Biochemist: The target is the transcriptional repressor PaaX-like central Cas2-like domain-containing protein from the Parcubacteria group.

Target sequence: MAKHEEKRPVISKVQREVLQILREAGDLTLAFLLNAGDSARLWQYVGGKRKRERIRRSLAALERRGFIDMNKHGGETRIALSRDGKRIALVGNIEKISLPMVKHWDRKWRIILFDIPERFGTARRALSKRLRDMGAWQYQKSVFIYPLPCRDEIDFVTSFFHVREYVKYIEATSIDNAATLQKHFKLT

Starting minibinder: DKEERIRELLEILARIDEEFDRYLEEFRDATGTDPDAAEATANAIFILVDIYEDAEDELEEILEE

Here is the predicted structure of the unmutated complex.
């Protein structure tokens, strides 16, 4: 059994967390995001002595992608969600990874199996990482189990890397050790 | 080896940069008219962001060696 010790890539979580903070707060100053203790949600994802630089880089990426507006007035920079940022924060599943509330589980299991050739190692690593980041239970090296529909996510990743033919997506109504899996995913 | 990996990472970054505006436009078009498509497109955008940032992180790590 693998030891639990690693969090997902810090930079991607920072961008998602910034969107959530701005959705909740409306707008903020850059000084507040870089220095405030109540931004502890950001700080759990950004470590080391380059914290402010990583947050600034994430803000620049969000602005470049059109999700935030940064407006400078009187030596102060204010940051707010753009129209696209408001829309995507409301619709997108920013916190999907924690599976915090499966209210209406359809009692089906999604099994993702793949045999991606070594020459497509980038694709295999990306798919495996995506499945682990989603919180899928790793049954074997290339077999994952997830309780929620995720075909669109798997199809997107595998289509992006042109490896769809090496991946199978199975829905099952029963599997061995279902009780252990229900406990693991907190579905009871 | 490292040079080939760097080229692969740069290609991933370039593909996403070239296609990102298209996905955003698809999201805008679906918002307010097709809630399921809007959610699917938003999820695709976040997947692209994850792939992009993972590629940036790996590239940065290689270049520091």
């Amino acid at each position: 059994m693998a030891k639990h010790e690693e969090k997902r890539p810090v930079i991607s979580k920072v961008q998602r967390e910034v969107l959530q903070i701005l959705r909740e707060a409306g707008d903020l100053t850059l000084a507040f995001l870089l220095n405030a203790g109540d931004s502890a949600r950001l700080w759990q994802y950004v470590g080391g002595k380059r914290k402010r630089e990583r947050i600034r880089r994430s803000l620049a990426a969000l602005e470049r992608r059109g999700f935030i507006d940064m407006n400078k007035h009187g030596g102060e920079t204010r940051i707010a969600l753009s129209r696209d940022g408001k829309r995507i924060a409301l619709v997108g599943n920013i916190e999907k990874i924690s599976l915090p509330m499966v209210k209406h589980w359809d009692r089906k299991w999604r099994i993702i199996l793949f045999d991606i050739p070594e020459r497509f190692g980038t694709a295999r690593r990306a798919l495996s990482k995506r499945l682990r980041d989603m919180g899928a239970w790793q049954y074997q090296k290339s077999v994952f189990i997830y309780p929620l529909p995720c075909r669109d996510e798997i199809d997107f990743v595998t289509s992006f890397f042109h490896v769809r033919e090496y991946v199978k997506y199975i829905e099952a109504t029963s599997i061995d050790n279902a009780a252990t899996l229900q406990k693991h995913f907190k579905l009871t | 080896d490292k040079e080939e990996r760097i080229r692969e990472l740069l290609e991933i970054l370039a593909r996403i940069d070239e296609e990102f505006d298209r996905y955003l436009e698809e999201f805008r078009d679906a918002t307010g008219t097709d809630p399921d498509a809007a959610e699917a497109t938003a999820n695709a955008i976040f997947i692209l962001v994850d792939i992009y940032e993972d590629a940036e992180d790996e590239l940065e790590e290689i270049l520091e060696e």

Structural biologist: Every structure and outcome here is a computed prediction, with no measured affinity behind it.

Biochemist: What does the binder mutation Glu53Lys do?

Structural biologist: Glu53, on helix 2, only grazes the target's Gln15. The mutation is predicted to be deleterious. Lysine brushes the target's Arg87 instead, and the binder moves, loosening helix 1 from the target's Arg65 and Phe67. Positive charge probably suits this basic region poorly.

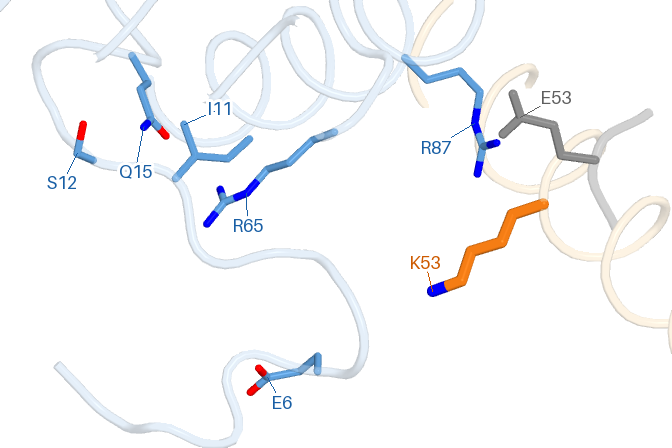
Glu53Lys near the target's Gln15 and Arg87, with the old side chain gray, the new one orange and target residues blue. Dashes in these pictures mark polar contacts in a single prediction; some don't hold up in repeat predictions, and the text doesn't count them.

Biochemist: And Phe27Tyr/Ala42Gln?

Structural biologist: Phe27, on helix 1, lies against the target's Arg87, Ile88 and Val91, and Ala42, on helix 2, against Ile88. The pair is predicted to be deleterious. Tyrosine keeps only Arg87, and glutamine finds no stable partner. Added polarity may disturb this hydrophobic patch, though either mutation could be responsible.

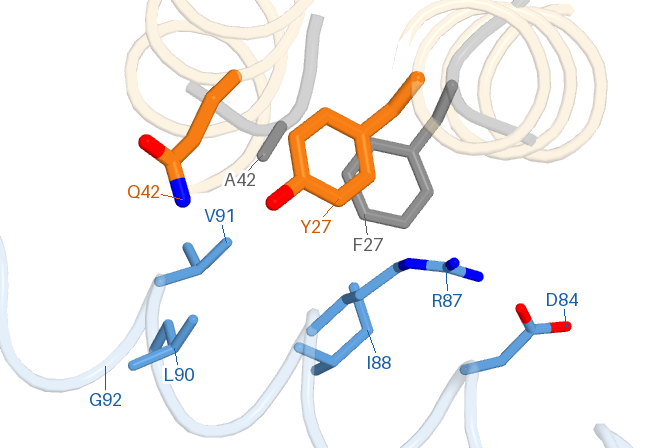
Phe27Tyr/Ala42Gln beside the target's Arg87, Ile88 and Val91.

Biochemist: What about Ile16Met?

Structural biologist: Ile16, on helix 1, rests against the target's Phe160. Methionine is predicted to be strongly deleterious, and the binder cannot be placed reliably. Isoleucine's compact, branched shape may matter, but there are no new contacts to judge by.

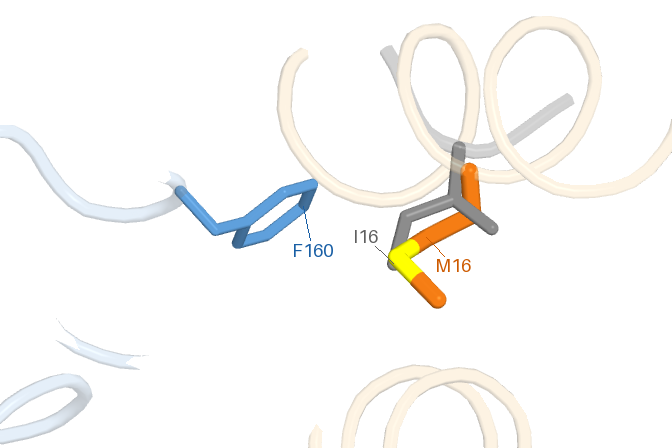
Ile16Met with the target's Phe160.

Biochemist: How does Phe20Lys fare?

Structural biologist: Phe20 meets the target's Arg65 and Phe67. This candidate is predicted to be deleterious. Lysine holds neither, and binder Ile45 also leaves Phe67 as the binder repositions. Replacing a ring with a positive charge beside arginine likely breaks up the cluster.

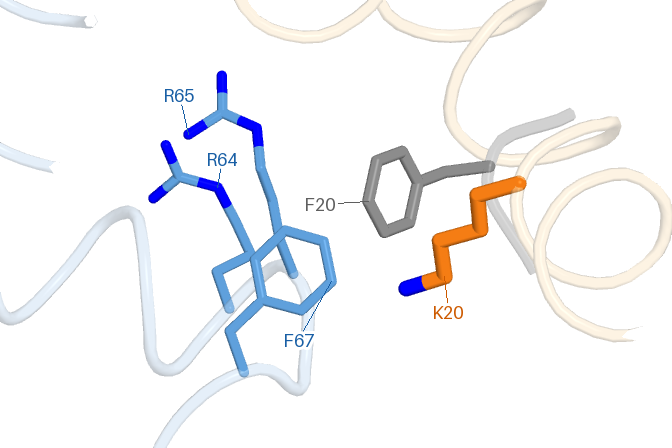
Phe20Lys near the target's Arg65 and Phe67.

Biochemist: What happens with Ala38Val/Glu53Asp?

Structural biologist: Ala38 skims the target's Val91, as Glu53 does Gln15. Together the mutations are predicted to be neutral, so the starting sequence remains the working design. Valine still only skims Val91, while aspartate touches the target's Ile11 and hydrogen-bonds to Gln15. Keeping the negative charge may explain the tolerance.

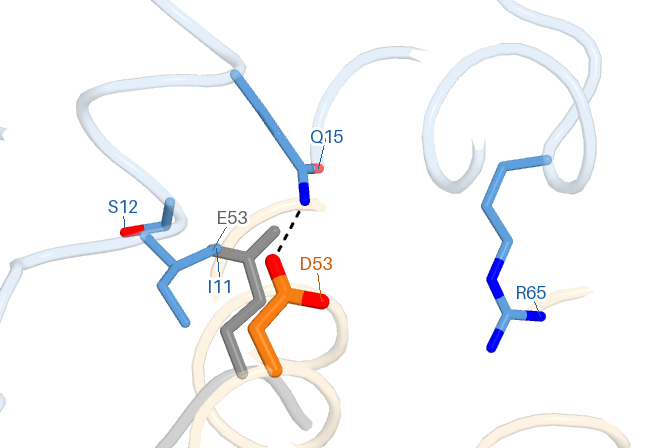
Glu53Asp with the target's Ile11 and Gln15.

Biochemist: And Asn43Tyr/Glu53Asn?

Structural biologist: Asn43 hydrogen-bonds to the backbone of the target's Asn93, and Glu53 lightly touches Gln15. The combination is predicted to be deleterious. In a displaced binder, tyrosine meets the target's Glu153, and Asn53 its Ser12 and Lys13. Losing either the backbone bond or the charge could account for it.

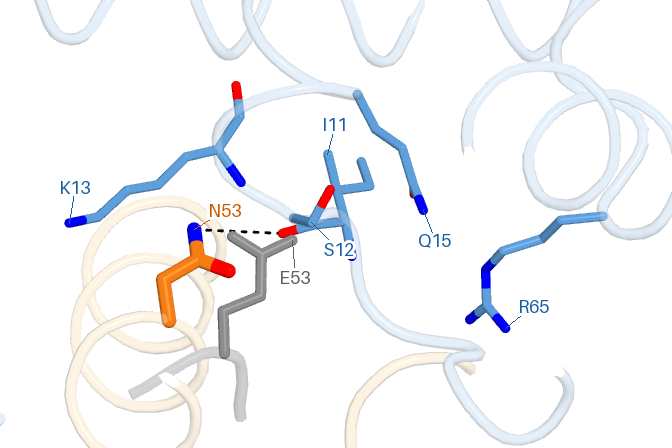
Glu53Asn near the target's Ser12, Lys13 and Gln15.

Biochemist: What of Glu8Asp/Ala42Asp?

Structural biologist: Glu8 just reaches the target's Thr122, and Ala42 sits against its Ile88. These are predicted to be strongly deleterious, leaving no trustworthy binding arrangement. A charge against isoleucine is a plausible cause, but it is not tested alone.

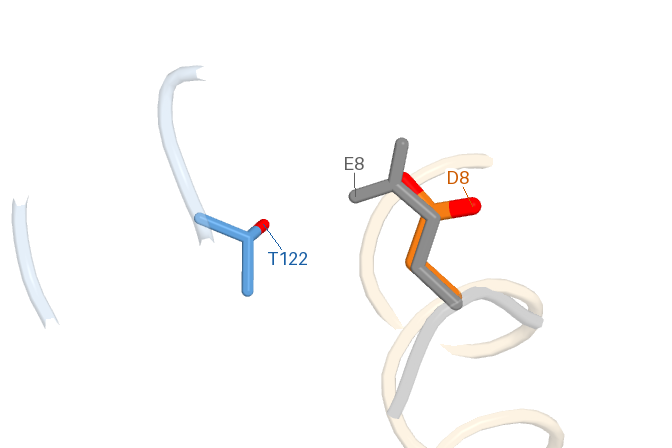
Glu8Asp near the target's Thr122, with the variant laid onto the earlier design's pose.

Biochemist: What does Ile47Trp do?

Structural biologist: Ile47, on helix 2, contacts the target's Arg130, Glu153 and Phe156. Tryptophan is predicted to be strongly beneficial and enters the working design. It keeps Glu153 and Phe156 and trades Arg130 for Asp152, while binder Ile51 also reaches Phe156. The broad ring probably covers this helical surface more fully.

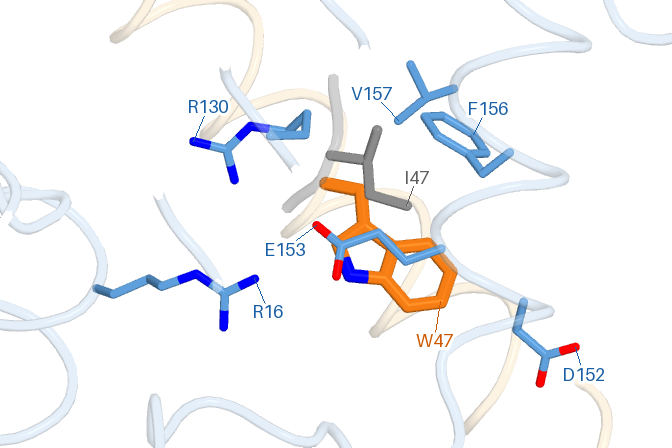
Ile47Trp among the target's Arg130, Asp152, Glu153 and Phe156.

Biochemist: How about Thr31Asn?

Structural biologist: Thr31, in the loop between the helices, brushes the target's Arg87. Against the new working design, this is predicted to be strongly deleterious. Asparagine hydrogen-bonds to the target's Asp84, but binder Ala42 and Ile45 lose the target's Ile88, and Phe20 loses its Phe67. The new bond apparently cannot repay that packing.

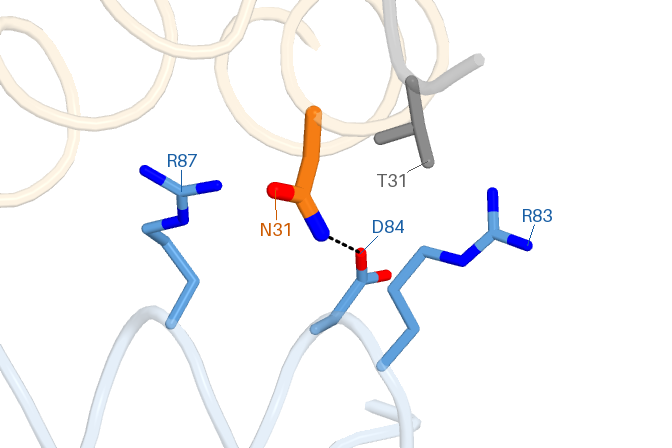
Thr31Asn near the target's Asp84 and Arg87.

Biochemist: And Leu9Met/Glu39Asp?

Structural biologist: Leu9, on helix 1, has no lasting target contact, and Glu39, on helix 2, grazes the target's Val91. The pair is predicted to be beneficial, and both join the working design. Methionine lies against the target's Arg125, and aspartate hydrogen-bonds to its Gly92 backbone. Methionine's reach or aspartate's shorter side chain could each help.

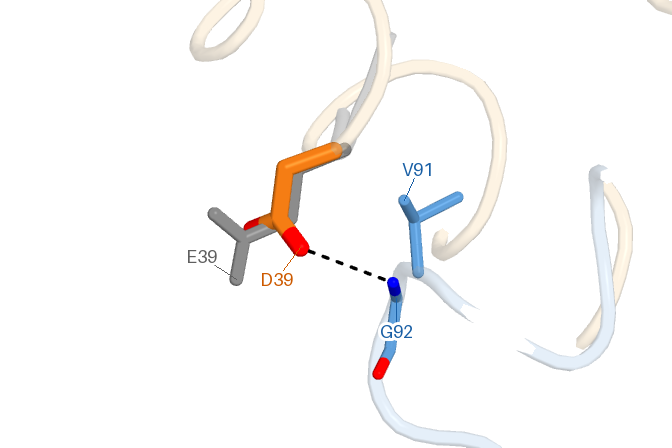
Glu39Asp with the target's Val91 and Gly92.

Biochemist: What about Ala44Gly?

Structural biologist: Ala44 sits against the target's Phe156. Removing its methyl group is predicted to be strongly deleterious. Glycine makes only faint contact, the binder slides, and its Met9 leaves the target's Arg125. Glycine probably both opens a gap and weakens the helix.

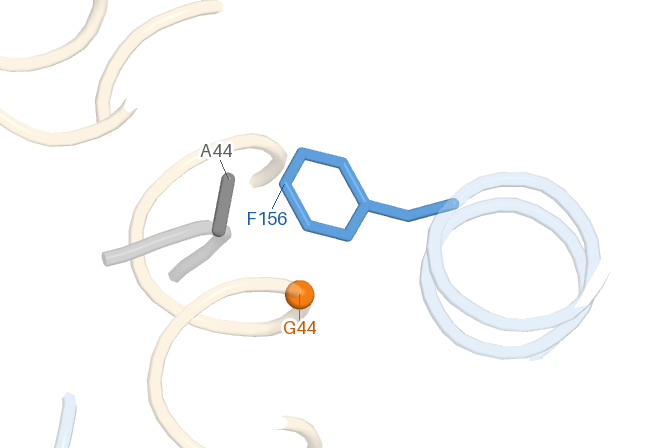
Ala44Gly beside the target's Phe156.

Biochemist: How does Glu19Leu/Phe46Leu do?

Structural biologist: Glu19 touches the target's Phe160, and Phe46 its Arg16, Ile88 and Ile94. This candidate is predicted to be strongly deleterious. Leu19 keeps Phe160, while Leu46 exchanges Ile94 for Val91, and binder Glu8 loses its salt bridge to the target's Arg125. Leucine may underfill the ring's site, though the effects cannot be separated.

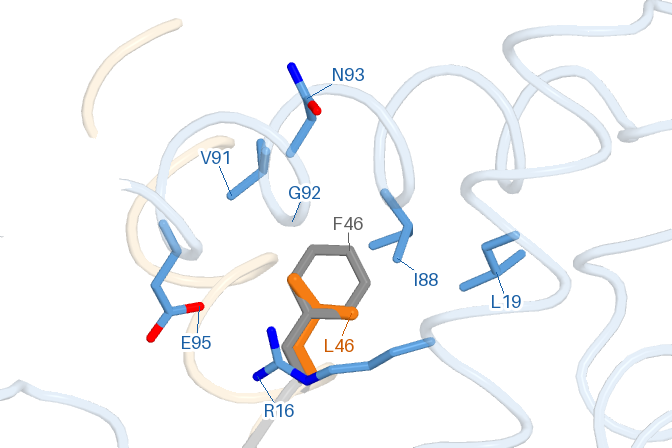
Phe46Leu among the target's Arg16, Ile88 and Val91.

Biochemist: And Arg15Phe?

Structural biologist: Arg15, on helix 1, lies along the target's Phe160 and Phe161. The swap is predicted to be strongly deleterious. Phenylalanine retains only Phe160, and binder Glu11 stops resting against the target's Thr122. A long, flexible side chain may span these rings better than a rigid one.

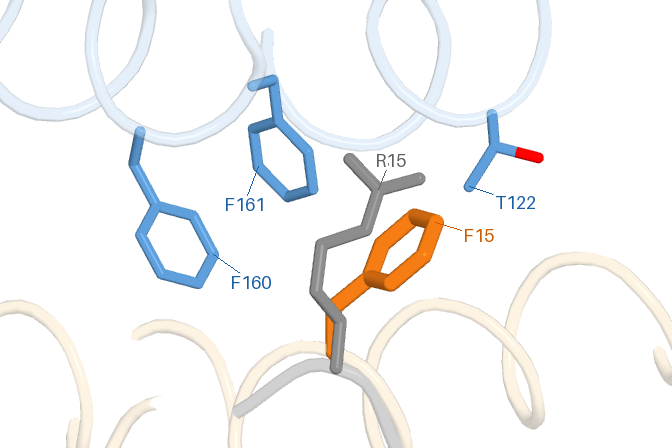
Arg15Phe with the target's Phe160 and Phe161.

Biochemist: What comes of Asp57Tyr?

Structural biologist: Asp57 forms salt bridges with the target's Lys13, Arg54 and Arg57, though it is also near its Asp133. Tyrosine is predicted to be deleterious. It leans against the target's Pro9, Ile11 and Arg54, which seemingly cannot replace the charge pairing.

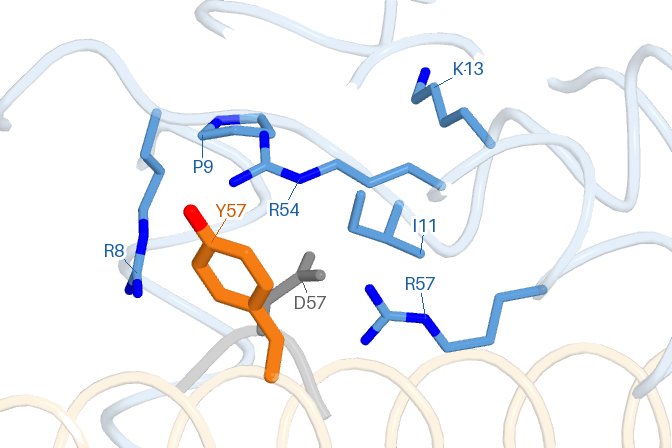
Asp57Tyr near the target's Pro9, Ile11, Lys13, Arg54 and Arg57.

Biochemist: What about Glu11His/Tyr23Lys?

Structural biologist: Glu11 hydrogen-bonds to the target's Thr122, and Tyr23 lies against its Phe156 and Phe160. Together they are predicted to be strongly deleterious. Neither replacement holds on to the target, and the binder sits differently. Losing the aromatic packing, the hydrogen bond or both could explain it.

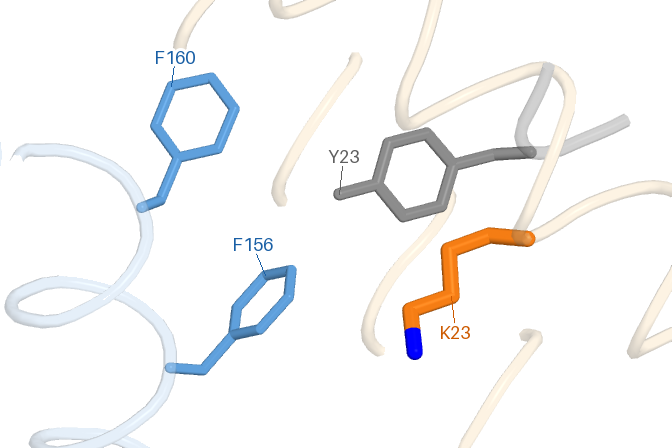
Tyr23Lys near the target's Phe156 and Phe160.

Biochemist: And Asp17Tyr/Glu53Phe?

Structural biologist: Asp17 pairs with the target's Arg65. In this working design, Glu53 hydrogen-bonds to the target's Val14 and Gln15 backbone and its Gln15 and Ser58 side chains. The mutations are predicted to be strongly deleterious, and no dependable complex emerges. Rings presumably cannot sustain that polar network, but neither is tested alone.

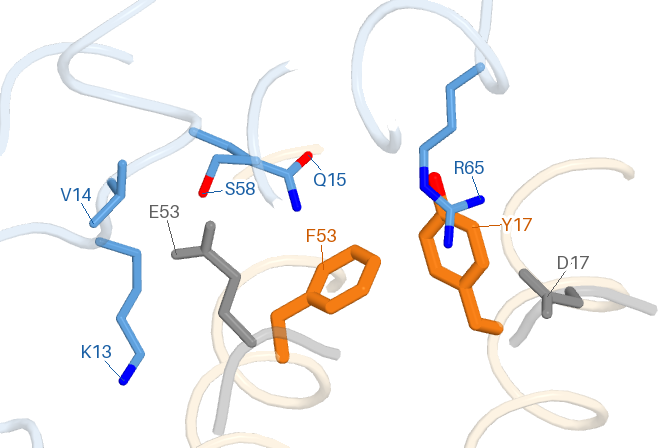
Asp17Tyr/Glu53Phe near the target's Val14, Gln15, Ser58 and Arg65, with the variant laid onto the earlier design's pose.

Biochemist: How does Arg5Phe/Asp54Glu fare?

Structural biologist: Arg5 sits near the like-charged target Arg125, while Asp54 forms salt bridges with the target's Lys13 and Arg130. This pair is predicted to be strongly deleterious. Phenylalanine finds no partner, and glutamate pairs with Arg125 instead as the binder moves. Side-chain length may matter at position 54, though Arg5Phe could also contribute.

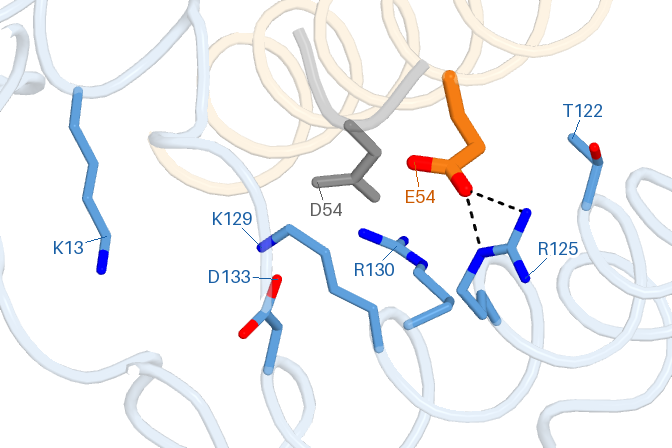
Asp54Glu among the target's Lys13, Arg125 and Arg130.

Biochemist: And Phe46Leu/Val49Ser?

Structural biologist: Phe46 contacts the target's Arg16, Ile88 and Ile94, and Val49 its Gln15. The candidate is predicted to be deleterious. In a repositioned binder, leucine touches the target's Arg16 and Val91 but neither isoleucine, and serine hydrogen-bonds to its Ile11 backbone. Both Leu46 candidates lose Ile94, suggesting that the ring matters, although each carries another mutation.

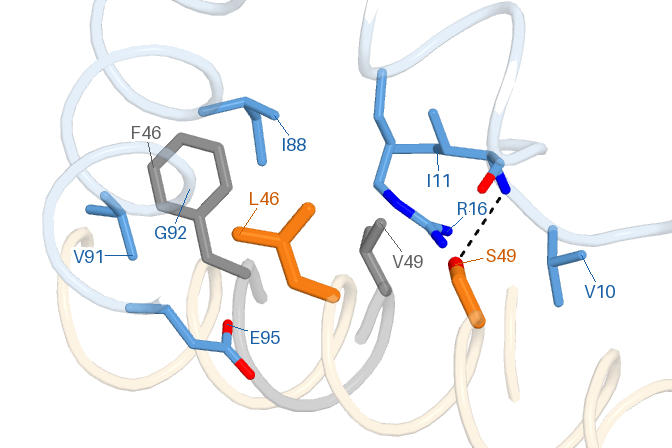
Phe46Leu/Val49Ser near the target's Ile11, Arg16, Ile88 and Val91.

Biochemist: Which design comes out best overall?

Structural biologist: The one carrying Leu9Met/Glu39Asp/Ile47Trp. Its modelled interface is confident, and it is predicted to be a large improvement on the start.

Final sequence: DKEERIREMLEILARIDEEFDRYLEEFRDATGTDPDAADATANAIFWLVDIYEDAEDELEEILEE

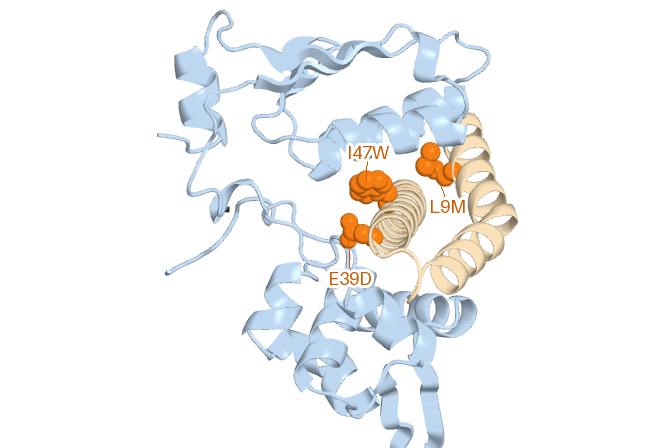
The final complex, with the target pale blue, the binder pale orange and side chains that differ from the start as orange spheres.

Biochemist: So what does this target want from a binder?

Structural biologist: The predictions favor close hydrophobic packing in two areas. The target's helix bearing Phe156, Phe160 and Phe161 takes a large ring at binder position 47, a branched Ile16, a long Arg15 and Ala44's methyl group, with Tyr23 alongside. The target's Phe67, Ile88, Val91 and Ile94 take the binder's Phe20, Phe27, Ile45, Phe46 and small Ala42.

Around these, the predictions favor acidic binder residues at 17, 53, 54 and 57, facing the target's basic and polar groups, with Asp39 and Asn43 bonding to its loop backbone and Met9 against its Arg125. Support is firmest where a mutation stands alone. They disfavor lysine at 20 or 53, glycine at 44, rings at 15 or 57, and probably polar side chains at 42. A new hydrogen bond that costs existing packing, as with Thr31Asn, is also predicted to be a poor trade.